Fitting a nanobody to a phasin domain

The surface this nanobody covers on its target, a phasin domain-containing protein, consists of two helical stretches and the loop between them. It mixes hydrophobic side chains with a cluster of acidic ones.

The target sequence is: MSLTNNWDGFLEAVRDGVVVLAKNTVNDAVSQAQNDAQAFIAKTETRLKRWGDALADGVIDLDDFEFLVGGQRDLAQLHALKAIGLAKAQLERFRQGLISLIVTSASEAVGL

The starting binder is: QVQLQESGGGLVQAGGSLRLSCAVSGSDFSLYTMGWYRQAPGKQREFVASIKPDGRTRYRDSVKGRFTISRDNAKNTVYLQMNSLKPEDTAVYYCNAVKIEDEDENGFETYWGQGTQVTVSS

In silico complex, binder last:
């Protein structure tokens, strides 16, 4: 299934994974983490759909997808998490975890 | 402009073999991941096999052990050796070239050939 056609499934997987990620990286700041994850996905939606559809079709593989998504890391500005005063190290762990979560969530959504 | 030209298709009896070729012109072949796809009437195009510049290969499960993808960078050509062919392998086979471009807004560039028919009779 293409990522575009299972976009809701992808979003649900990310939302579920952000709960665990927030507990592990940003002091259980789930509301702020969800807001920042949604903002990142909104900023990258067209690219994620394009790359996820290519992943689903086999045109690129998961290593390629991870490289491309990782290249978007600076768009994860994390304004909501920054506003509550989390340390830079916590923010970086969340950013890396979010990239990884998006990759695994897209893989699951396309049936890999 | 990058162009891909498939050849080697045809009619073969079940259990037979064919070798597909795809010649690439208009760009540096060695930078591309090359792939084969197929499309049967009334079905969506499906992945068959791919080979990266470093030689790593991927195969659709249903063709593993029967099909082999290979590349010859000196000839700018990718091959698909198809053995133990089944009627289910009947399709138009398409060559594909992909280059990952992290600075391109699309993230990758891709090109397709026009296809070559493979027909496997009982």
């Amino acid at each position: 299934m293409s990522l575009t056609n299972n976009w809701d499934g992808f979003l649900e997987a990310v939302r579920d994974g952000v709960v665990v990620l927030a507990k592990n990286t940003v002091n259980d700041a789930v509301s702020q983490a969800q807001n920042d994850a949604q903002a990142f996905i909104a900023k990258t939606e067209t690219r994620l759909k394009r790359w996820g559809d290519a992943l689903a079709d086999g045109v690129i593989d998961l290593d390629d997808f991870e490289f491309l998504v990782g290249g978007q890391r600076d768009l994860a500005q994390l304004h909501a998490l920054k506003a509550i005063g989390l340390a830079k190290a916590q923010l970086e762990r969340f950013r890396q975890g979010l990239i990884s979560l998006i990759v695994t969530s897209a893989s699951e959504a396309v049936g890999l | 402009q990058v162009q891909l030209q498939e050849s080697g298709g045809g009619l073969v009896q079940a259990g037979g073999s064919l070798r597909l070729s795809c010649a690439v012109s208009g760009s540096d072949f060695s930078l591309y991941t090359m792939g084969w796809y197929r499309q049967a009437p009334g079905k969506q195009r499906e992945f068959v096999a791919s080979i990266k510049p470093d030689g790593r290969t991927r195969y659709r499960d249903s063709v593993k052990g029967r099909f082999t993808i290979s590349r010859d960078n000196a000839k700018n050509t990718v091959y698909l050796q198809m053995n133990s062919l089944k009627p289910e392998d009947t399709a138009v086979y398409y060559c594909n070239a992909v280059k990952i471009e992290d600075e391109d807004e699309n993230g990758f560039e891709t090109y397709w050939g026009q296809g070559t028919q493979v027909t496997v009779s009982s």

Every structure and outcome here is computed, with no affinity measurement behind it. Residues are numbered sequentially along each chain, without an antibody scheme.

At the start, binder framework residues Tyr37 and Phe47 meet the target loop around Gly58 and Val59. The binder's CDR2 loop forms salt bridges to target Asp61, Asp63 and Asp64, while CDR3 reaches both helices. Each round changes the incumbent, the best binder so far.

Problem. Binder Ile100 rests against target Asp64, Phe67 and Leu68, and Asp102 against target Phe67. Binder Glu101 has no steady partner, and Thr110 grazes target Val59. Do I100V, E101S, D102L and T110Q compromise recognition?

Solution. No, predicted recognition improves, and this becomes the incumbent. Val100 keeps the same partners, Leu102 covers target Phe67, Leu68 and Gly71, and binder Phe108 gains target Val59. Ser101 and Gln110 make only glancing contact. Leucine plausibly suits this hydrophobic patch better than a carboxylate, though the changes cannot be separated.

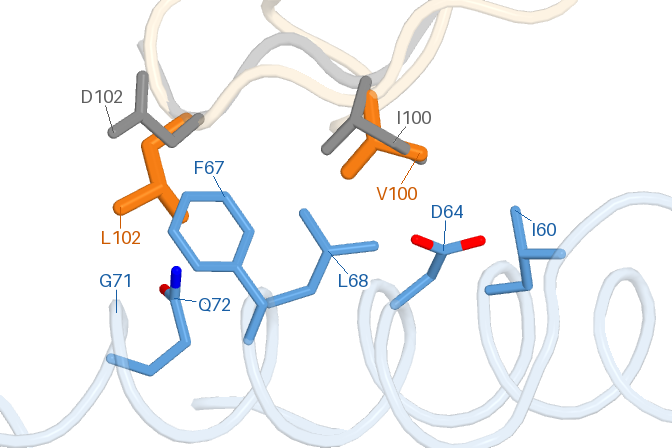
I100V and D102L near target Asp64, Phe67, Leu68 and Gly71, with old side chains gray, new ones orange and target residues blue. Dashes in these pictures mark polar contacts in a single prediction; only those that persist from model to model count as bonds in the text.

Problem. Binder Arg56 pairs with target Asp63, Val98 meets target Val59, Val100 lies on the Phe67 patch, and Phe108 contacts target Trp51, Ala54, Val59 and Ile60. Is it true, as my colleague thinks, that R56N, V98Y, V100Y and F108R weaken binding?

Solution. Yes, predicted binding is far poorer, with no reliable pose. Losing a salt bridge, crowding the valine sites and burying a charge may all contribute.

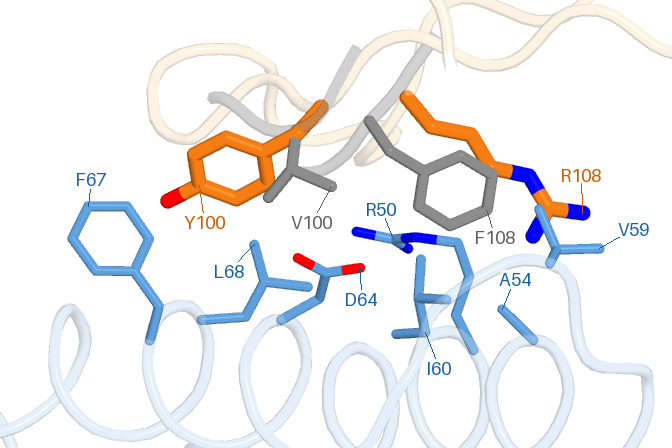
V100Y and F108R near target Ala54, Val59, Phe67 and Leu68.

Problem. Binder Lys52 bridges target Asp61 and Asp64, and Asn106 leans on target Arg50, with a backbone hydrogen bond to Trp51. Binder Ser101 and Gln110 brush target Leu68 and Val59. With K52Q, S101K, N106H and Q110L, does the binder hold on as well?

Solution. No, its modelled hold is far weaker. His106 adds a hydrogen bond to target Arg50 and Leu110 settles against Val59, while Lys101 finds no partner. Gln52 only hydrogen-bonds to target Asp61, binder Arg56 loses its salt bridge, and Phe108 leaves target Val59. The lost charge pairing probably outweighs the gains.

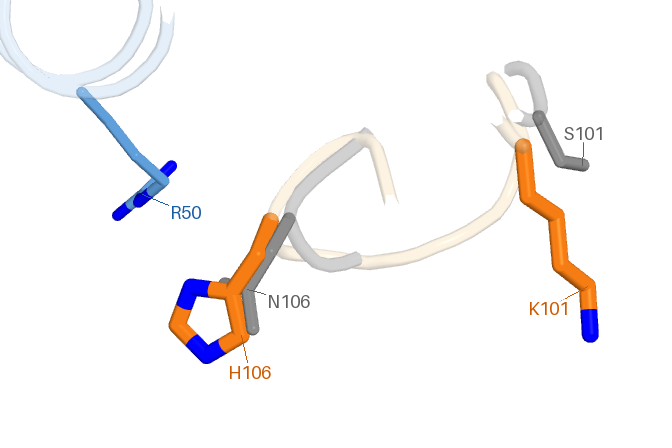
N106H and S101K, shown with target Arg50.

Problem. Binder Val98 touches target Val59 and Asn106 target Arg50 and Trp51, while Ser101 and Gly107 only skim the surface. Do V98P, S101M, N106G and G107L improve, impair or maintain binding?

Solution. They are predicted to impair it severely, and no dependable complex emerges. Adding proline and moving a glycine alter the shapes a backbone can adopt, so CDR3 may be distorted.

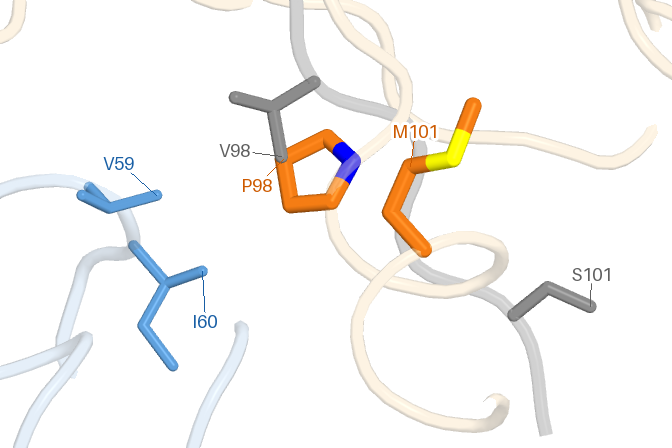
V98P and S101M, shown with target Val59 and Ile60.

Problem. Binder Leu102 covers target Phe67, Leu68 and Gly71, and Phe108 sits among target Trp51, Ala54, Val59 and Ile60. Do L102P and F108Y compromise recognition?

Solution. Yes, predicted recognition is compromised. Pro102 no longer reaches target Gly71, and Tyr108 exchanges target Ile60 for Arg50. Proline's shorter reach or the added hydroxyl in a hydrophobic site could be responsible.

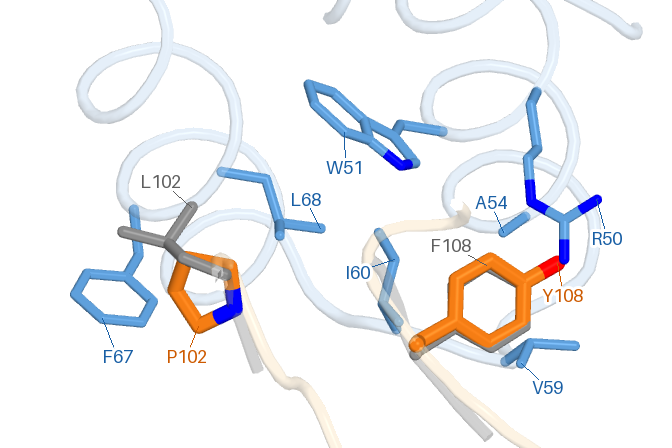
F108Y and L102P near target Arg50, Trp51, Ile60 and Phe67.

Problem. Binder Lys52 pairs with target Asp61 and Asp64, Asn106 meets target Arg50 and Trp51, and Gly107 and Gln110 touch only lightly. My colleague expects K52Q, N106D, G107E and Q110E to weaken binding. Do you agree?

Solution. The prediction agrees, by a wide margin. The binder shifts, with Tyr37 and Phe47 moving to target Asp57. Gln52 merely brushes target Gly58 and Asp106 loses contact, although Glu107 reaches target Phe67. Removing a positive charge while adding acids probably sets up repulsion from this acidic surface.

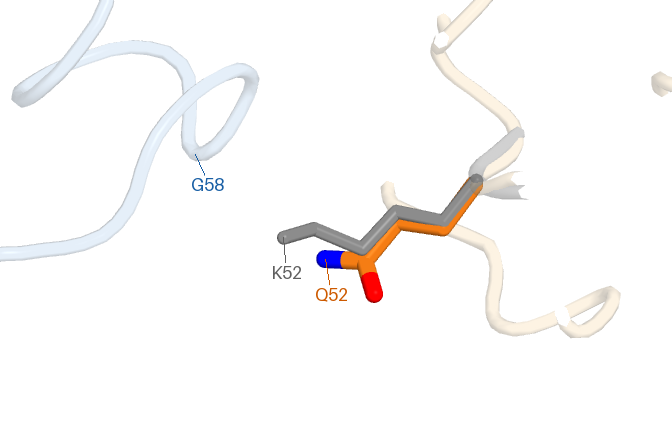
K52Q near target Gly58, with the old binder laid onto the new pose.

Problem. Binder Arg58 hydrogen-bonds to the backbone of target Gly58 and lies against Asp61. Binder Val98, Leu102 and Asn106 meet target Val59, Phe67 and Arg50, respectively. Is the hold as good after R58Y, V98N, L102V and N106I?

Solution. No, it is predicted to be much worse, and the binder cannot be placed with confidence. A polar group at 98 and a shorter one at 102 may weaken hydrophobic packing.

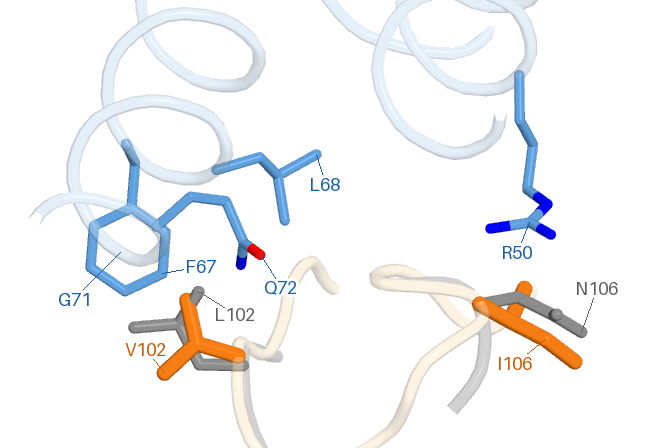
L102V and N106I near target Arg50, Phe67 and Leu68.

Problem. Binder Val98 and Asn106 press on target Val59 and Arg50, while binder Ser101 and Glu105 graze target Leu68 and Arg50. What do you estimate for V98I, S101D, E105Y and N106G?

Solution. Computed binding is greatly impaired. Ile98 still meets target Val59, but Asp101 and Tyr105 find no steady partner. Gly106 keeps the backbone bond to target Trp51 and gives up Arg50, which binder Phe108 now touches. A more flexible loop may be costly, but the contacts explain little of so large a drop.

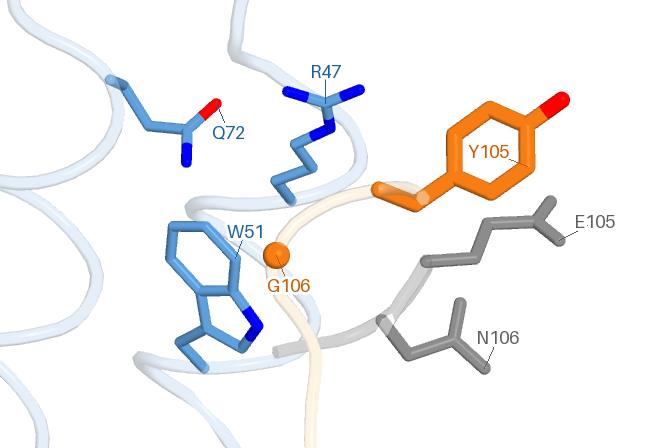
N106G and E105Y with target Arg47, Trp51 and Gln72, the old binder laid onto the new pose.

Problem. Binder Arg56 pairs with target Asp63, Glu105 and Asn106 lie by target Arg50, and Phe108 fills the site beside target Trp51. Do R56G, E105S, N106D and F108H compromise recognition?

Solution. Yes, badly, in the prediction. Asp106 gains a salt bridge to target Arg50, but Gly56 loses Asp63, and His108 scarcely reaches Trp51 and Ala54. The new charge pair apparently cannot repay those losses.

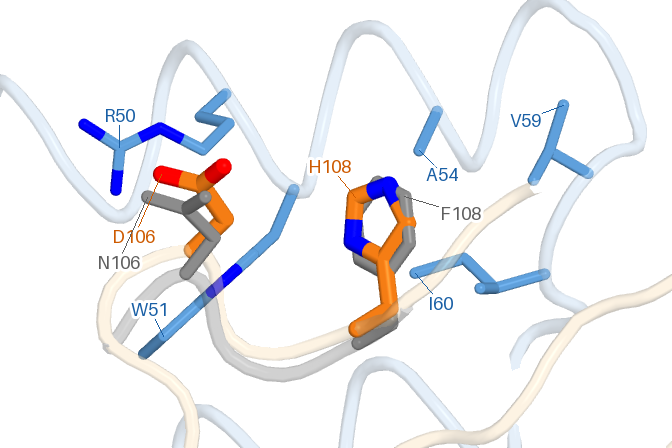
F108H and N106D near target Arg50, Trp51 and Ala54.

Problem. Binder Arg56, Leu102 and Phe108 engage target Asp63, Phe67 and Trp51, respectively, and Gly107 skims target Trp51 and Leu68. Is my colleague justified in expecting poorer binding from R56K, L102I, G107Y and F108G?

Solution. Yes, modelled binding is far poorer, and the pose is uncertain. Glycine presumably leaves the phenylalanine site empty, and a tyrosine next door may be unable to fill it.

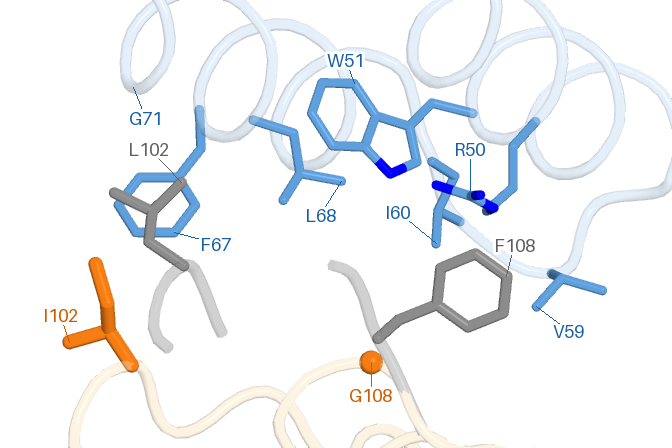
L102I and F108G near target Trp51, Val59 and Phe67, with the variant laid onto the earlier pose.

Problem. Binder Val100 and Leu102 share target Phe67 and Leu68, Ser101 brushes the latter, and Asn106 rests on target Arg50. Does a variant with V100Y, S101R, L102I and N106G hold on as well?

Solution. No, its expected hold is far weaker, with no trustworthy arrangement to inspect. Tyrosine may be too bulky at 100, though the other changes could also matter.

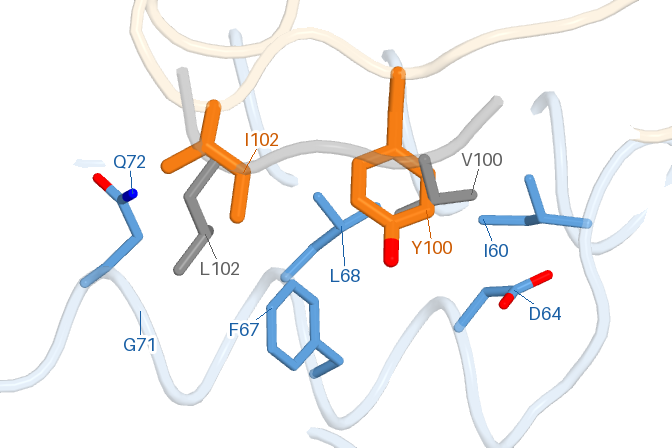
V100Y and L102I near target Asp64, Phe67 and Leu68.

Problem. Binder Arg58 bonds to target Gly58, Asn106 meets target Arg50, and Gly107 grazes target Trp51, against which Phe108 packs. Would R58S, N106D, G107S and F108D improve, impair or maintain binding?

Solution. They are predicted to impair it greatly, leaving the complex unresolved. One likely cost is aspartate at 108, since a carboxylate gives up water reluctantly and hydrophobic neighbours offer little in return.

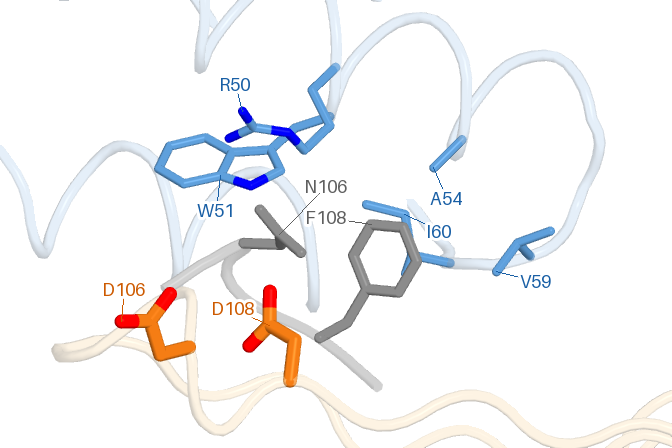
F108D and N106D near target Arg50, Trp51 and Val59, with the variant laid onto the earlier pose.

Problem. Binder Lys52 bridges target Asp61 and Asp64, Val100 sits on the target's Phe67 patch, and Ser101 and Gln110 make glancing contact. Do K52R, V100I, S101E and Q110T compromise recognition?

Solution. Yes, computed recognition falls sharply. Arg52 and Ile100 keep the same partners, and new hydrogen bonds reach target Arg50. However, binder Leu102 loses target Leu68 and Gly71, and Phe108 loses target Val59. Even mostly conservative changes can apparently unsettle nearby packing, and Glu101 may add repulsion.

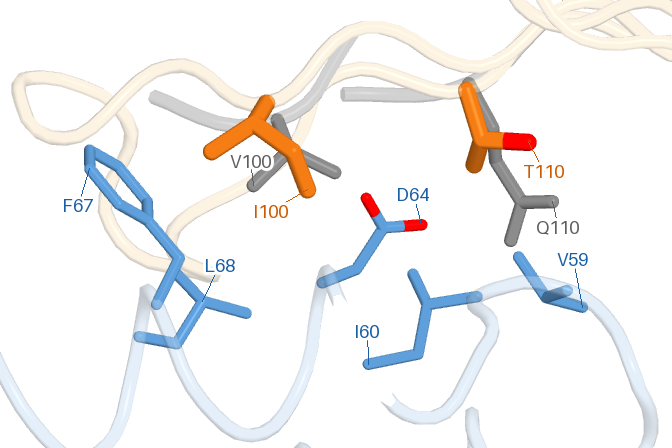
V100I and Q110T near target Val59, Asp64, Phe67 and Leu68.

Problem. Binder Arg58, Val100 and Phe108 engage target Gly58, Phe67 and Trp51, respectively, with Gly107 hardly in contact. My colleague suspects that R58L, V100G, G107L and F108N weaken binding. What is your opinion?

Solution. Predicted binding is indeed far weaker, and no convincing pose appears. Stripping hydrophobic side chains from both 100 and 108 probably removes much of the CDR3 packing.

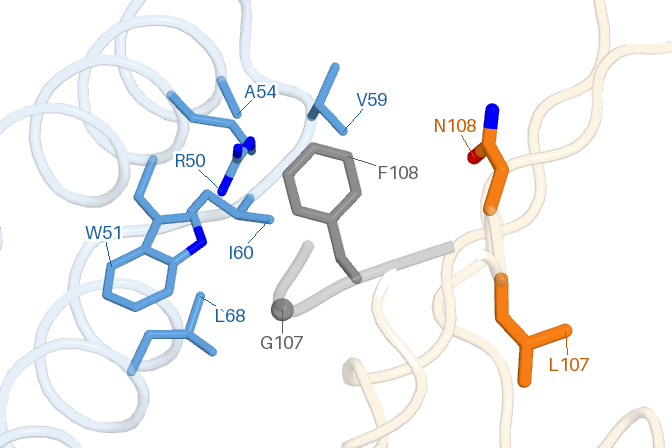
F108N and G107L near target Trp51, Val59 and Leu68, with the variant laid onto the earlier pose.

Problem. Binder Arg56 pairs with target Asp63, and Val100 contacts target Asp64, Phe67 and Leu68. Is the hold preserved with R56S and V100S?

Solution. No, the modelled hold is much weaker and the placement unreliable. Serine supplies neither charge nor much hydrophobic surface, but this round cannot say which loss matters more.

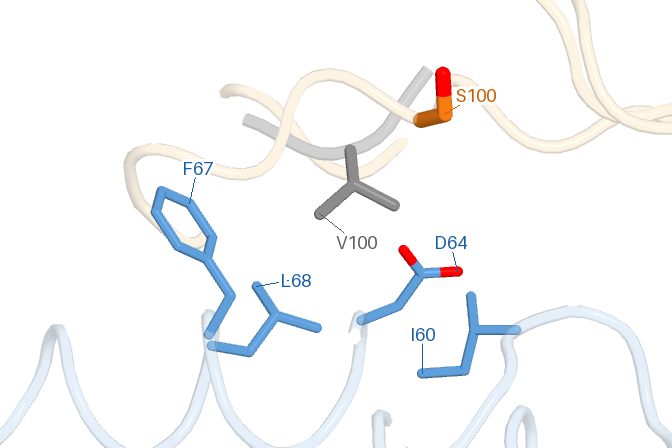
V100S near target Ile60, Asp64, Phe67 and Leu68.

Problem. Binder Glu105 grazes target Arg50, while Asn106 leans on it and makes a backbone hydrogen bond to target Trp51. Do E105P and N106Y improve, impair or maintain binding?

Solution. They are predicted to improve it, and this becomes the incumbent. Pro105 still only brushes target Arg50. Tyr106 keeps the earlier contacts and adds a backbone hydrogen bond to Arg50, which binder Phe108 now also touches. Proline may steady the loop while tyrosine offers the arginine a broad face, though neither change is tested alone.

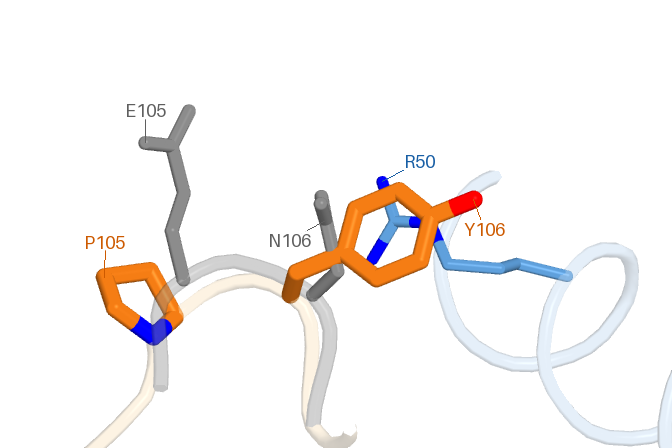
N106Y and E105P near target Arg50.

Problem. Binder Arg58 bonds to target Gly58, Ser101 skims the patch that Leu102 covers, and Tyr106 engages target Arg50 and Trp51. Do R58Y, S101T, L102G and Y106I compromise recognition?

Solution. Yes, predicted recognition suffers heavily, with no credible pose. Glycine probably leaves target Phe67 less covered, and the changes at 58 and 106 may add to the cost.

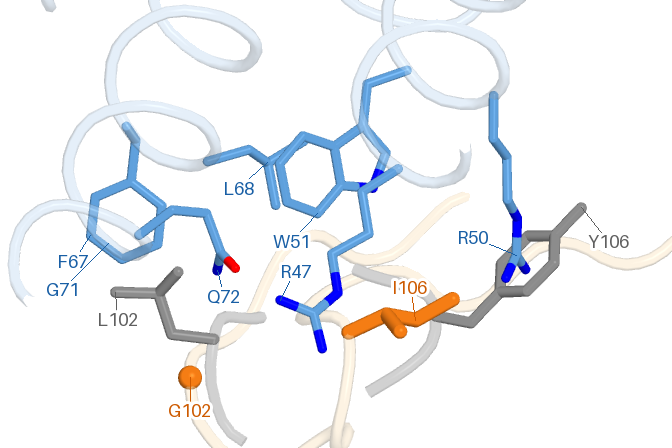
Y106I and L102G near target Arg50, Trp51, Phe67 and Leu68.

Problem. Binder Val98 meets target Val59, and Leu102 spans target Phe67, Leu68 and Gly71. Is it true, as my colleague believes, that V98L and L102M weaken binding?

Solution. Yes, computed binding is far weaker. Leu98 adds target Ile60, but Met102 loses Leu68. Binder Tyr37 also loses its bond to target Val59, and Phe108 leaves target Arg50. Extra bulk at 98 may nudge the neighbouring contacts apart.

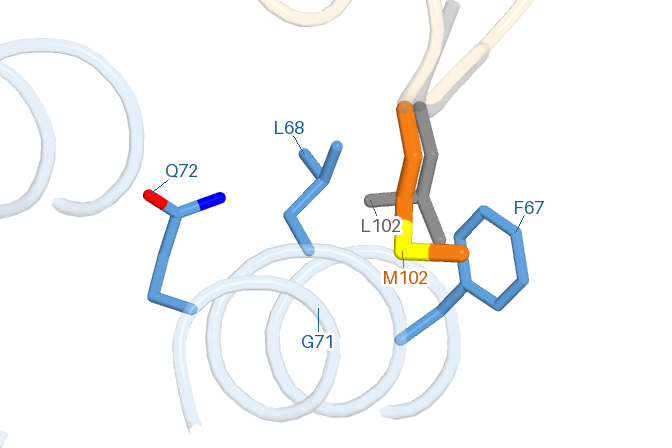
L102M near target Phe67, Leu68, Gly71 and Gln72.

Problem. Binder Arg58 hydrogen-bonds to the backbone of target Gly58, and Leu102 covers the target's Phe67 patch. With R58L and L102M, does the binder hold on as before?

Solution. No, it is predicted to hold far less well. Met102 keeps leucine's partners here, while Leu58 has no steady contact. That points toward the lost hydrogen bond, although methionine may also fit less well.

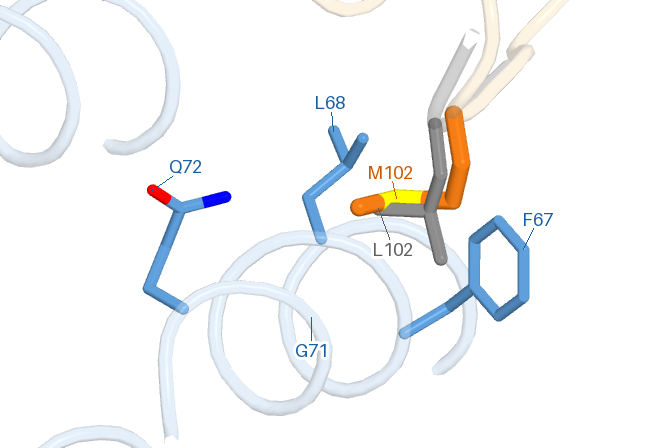
L102M beside target Phe67, Leu68 and Gly71.

The best design overall carries I100V, E101S, D102L and T110Q together with E105P and N106Y. It is predicted to bind far better than the start, with a confidently modelled interface.

Its sequence is: QVQLQESGGGLVQAGGSLRLSCAVSGSDFSLYTMGWYRQAPGKQREFVASIKPDGRTRYRDSVKGRFTISRDNAKNTVYLQMNSLKPEDTAVYYCNAVKVSLEDPYGFEQYWGQGTQVTVSS

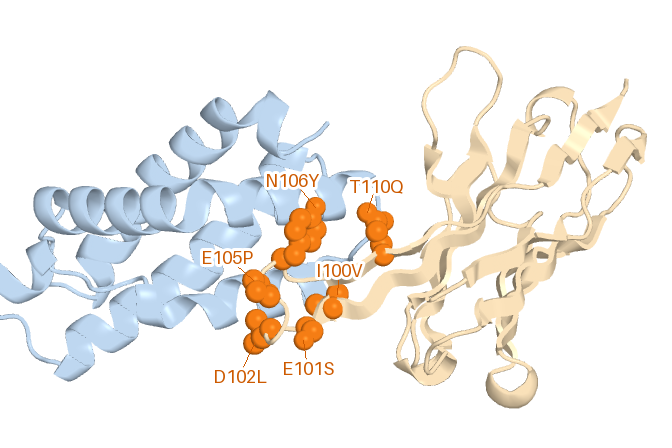
The final complex, with the target pale blue, the binder pale orange and side chains that differ from the start as orange spheres.

What, then, does this target want? In the binder's CDR2, the predictions favor positive side chains: Lys52 and Arg56 for target Asp61, Asp64 and Asp63, and Arg58 for the backbone of target Gly58. Binder Tyr37 and Phe47 also hold the target loop, though neither is ever varied.

In CDR3 they favor closely fitted hydrophobic residues: compact valines at 98 and 100, leucine at 102 across target Phe67, Leu68 and Gly71, and phenylalanine at 108 against target Trp51, Ala54 and Val59. Binder Pro105 and Tyr106 are favored as a pair beside target Arg50.

Because changes always come in groups, each preference is an inference. Taken together, the predictions argue against removing the CDR2 charges, adding acids to CDR3, and making its hydrophobic anchors polar, tiny or oversized, even when a new contact appears elsewhere.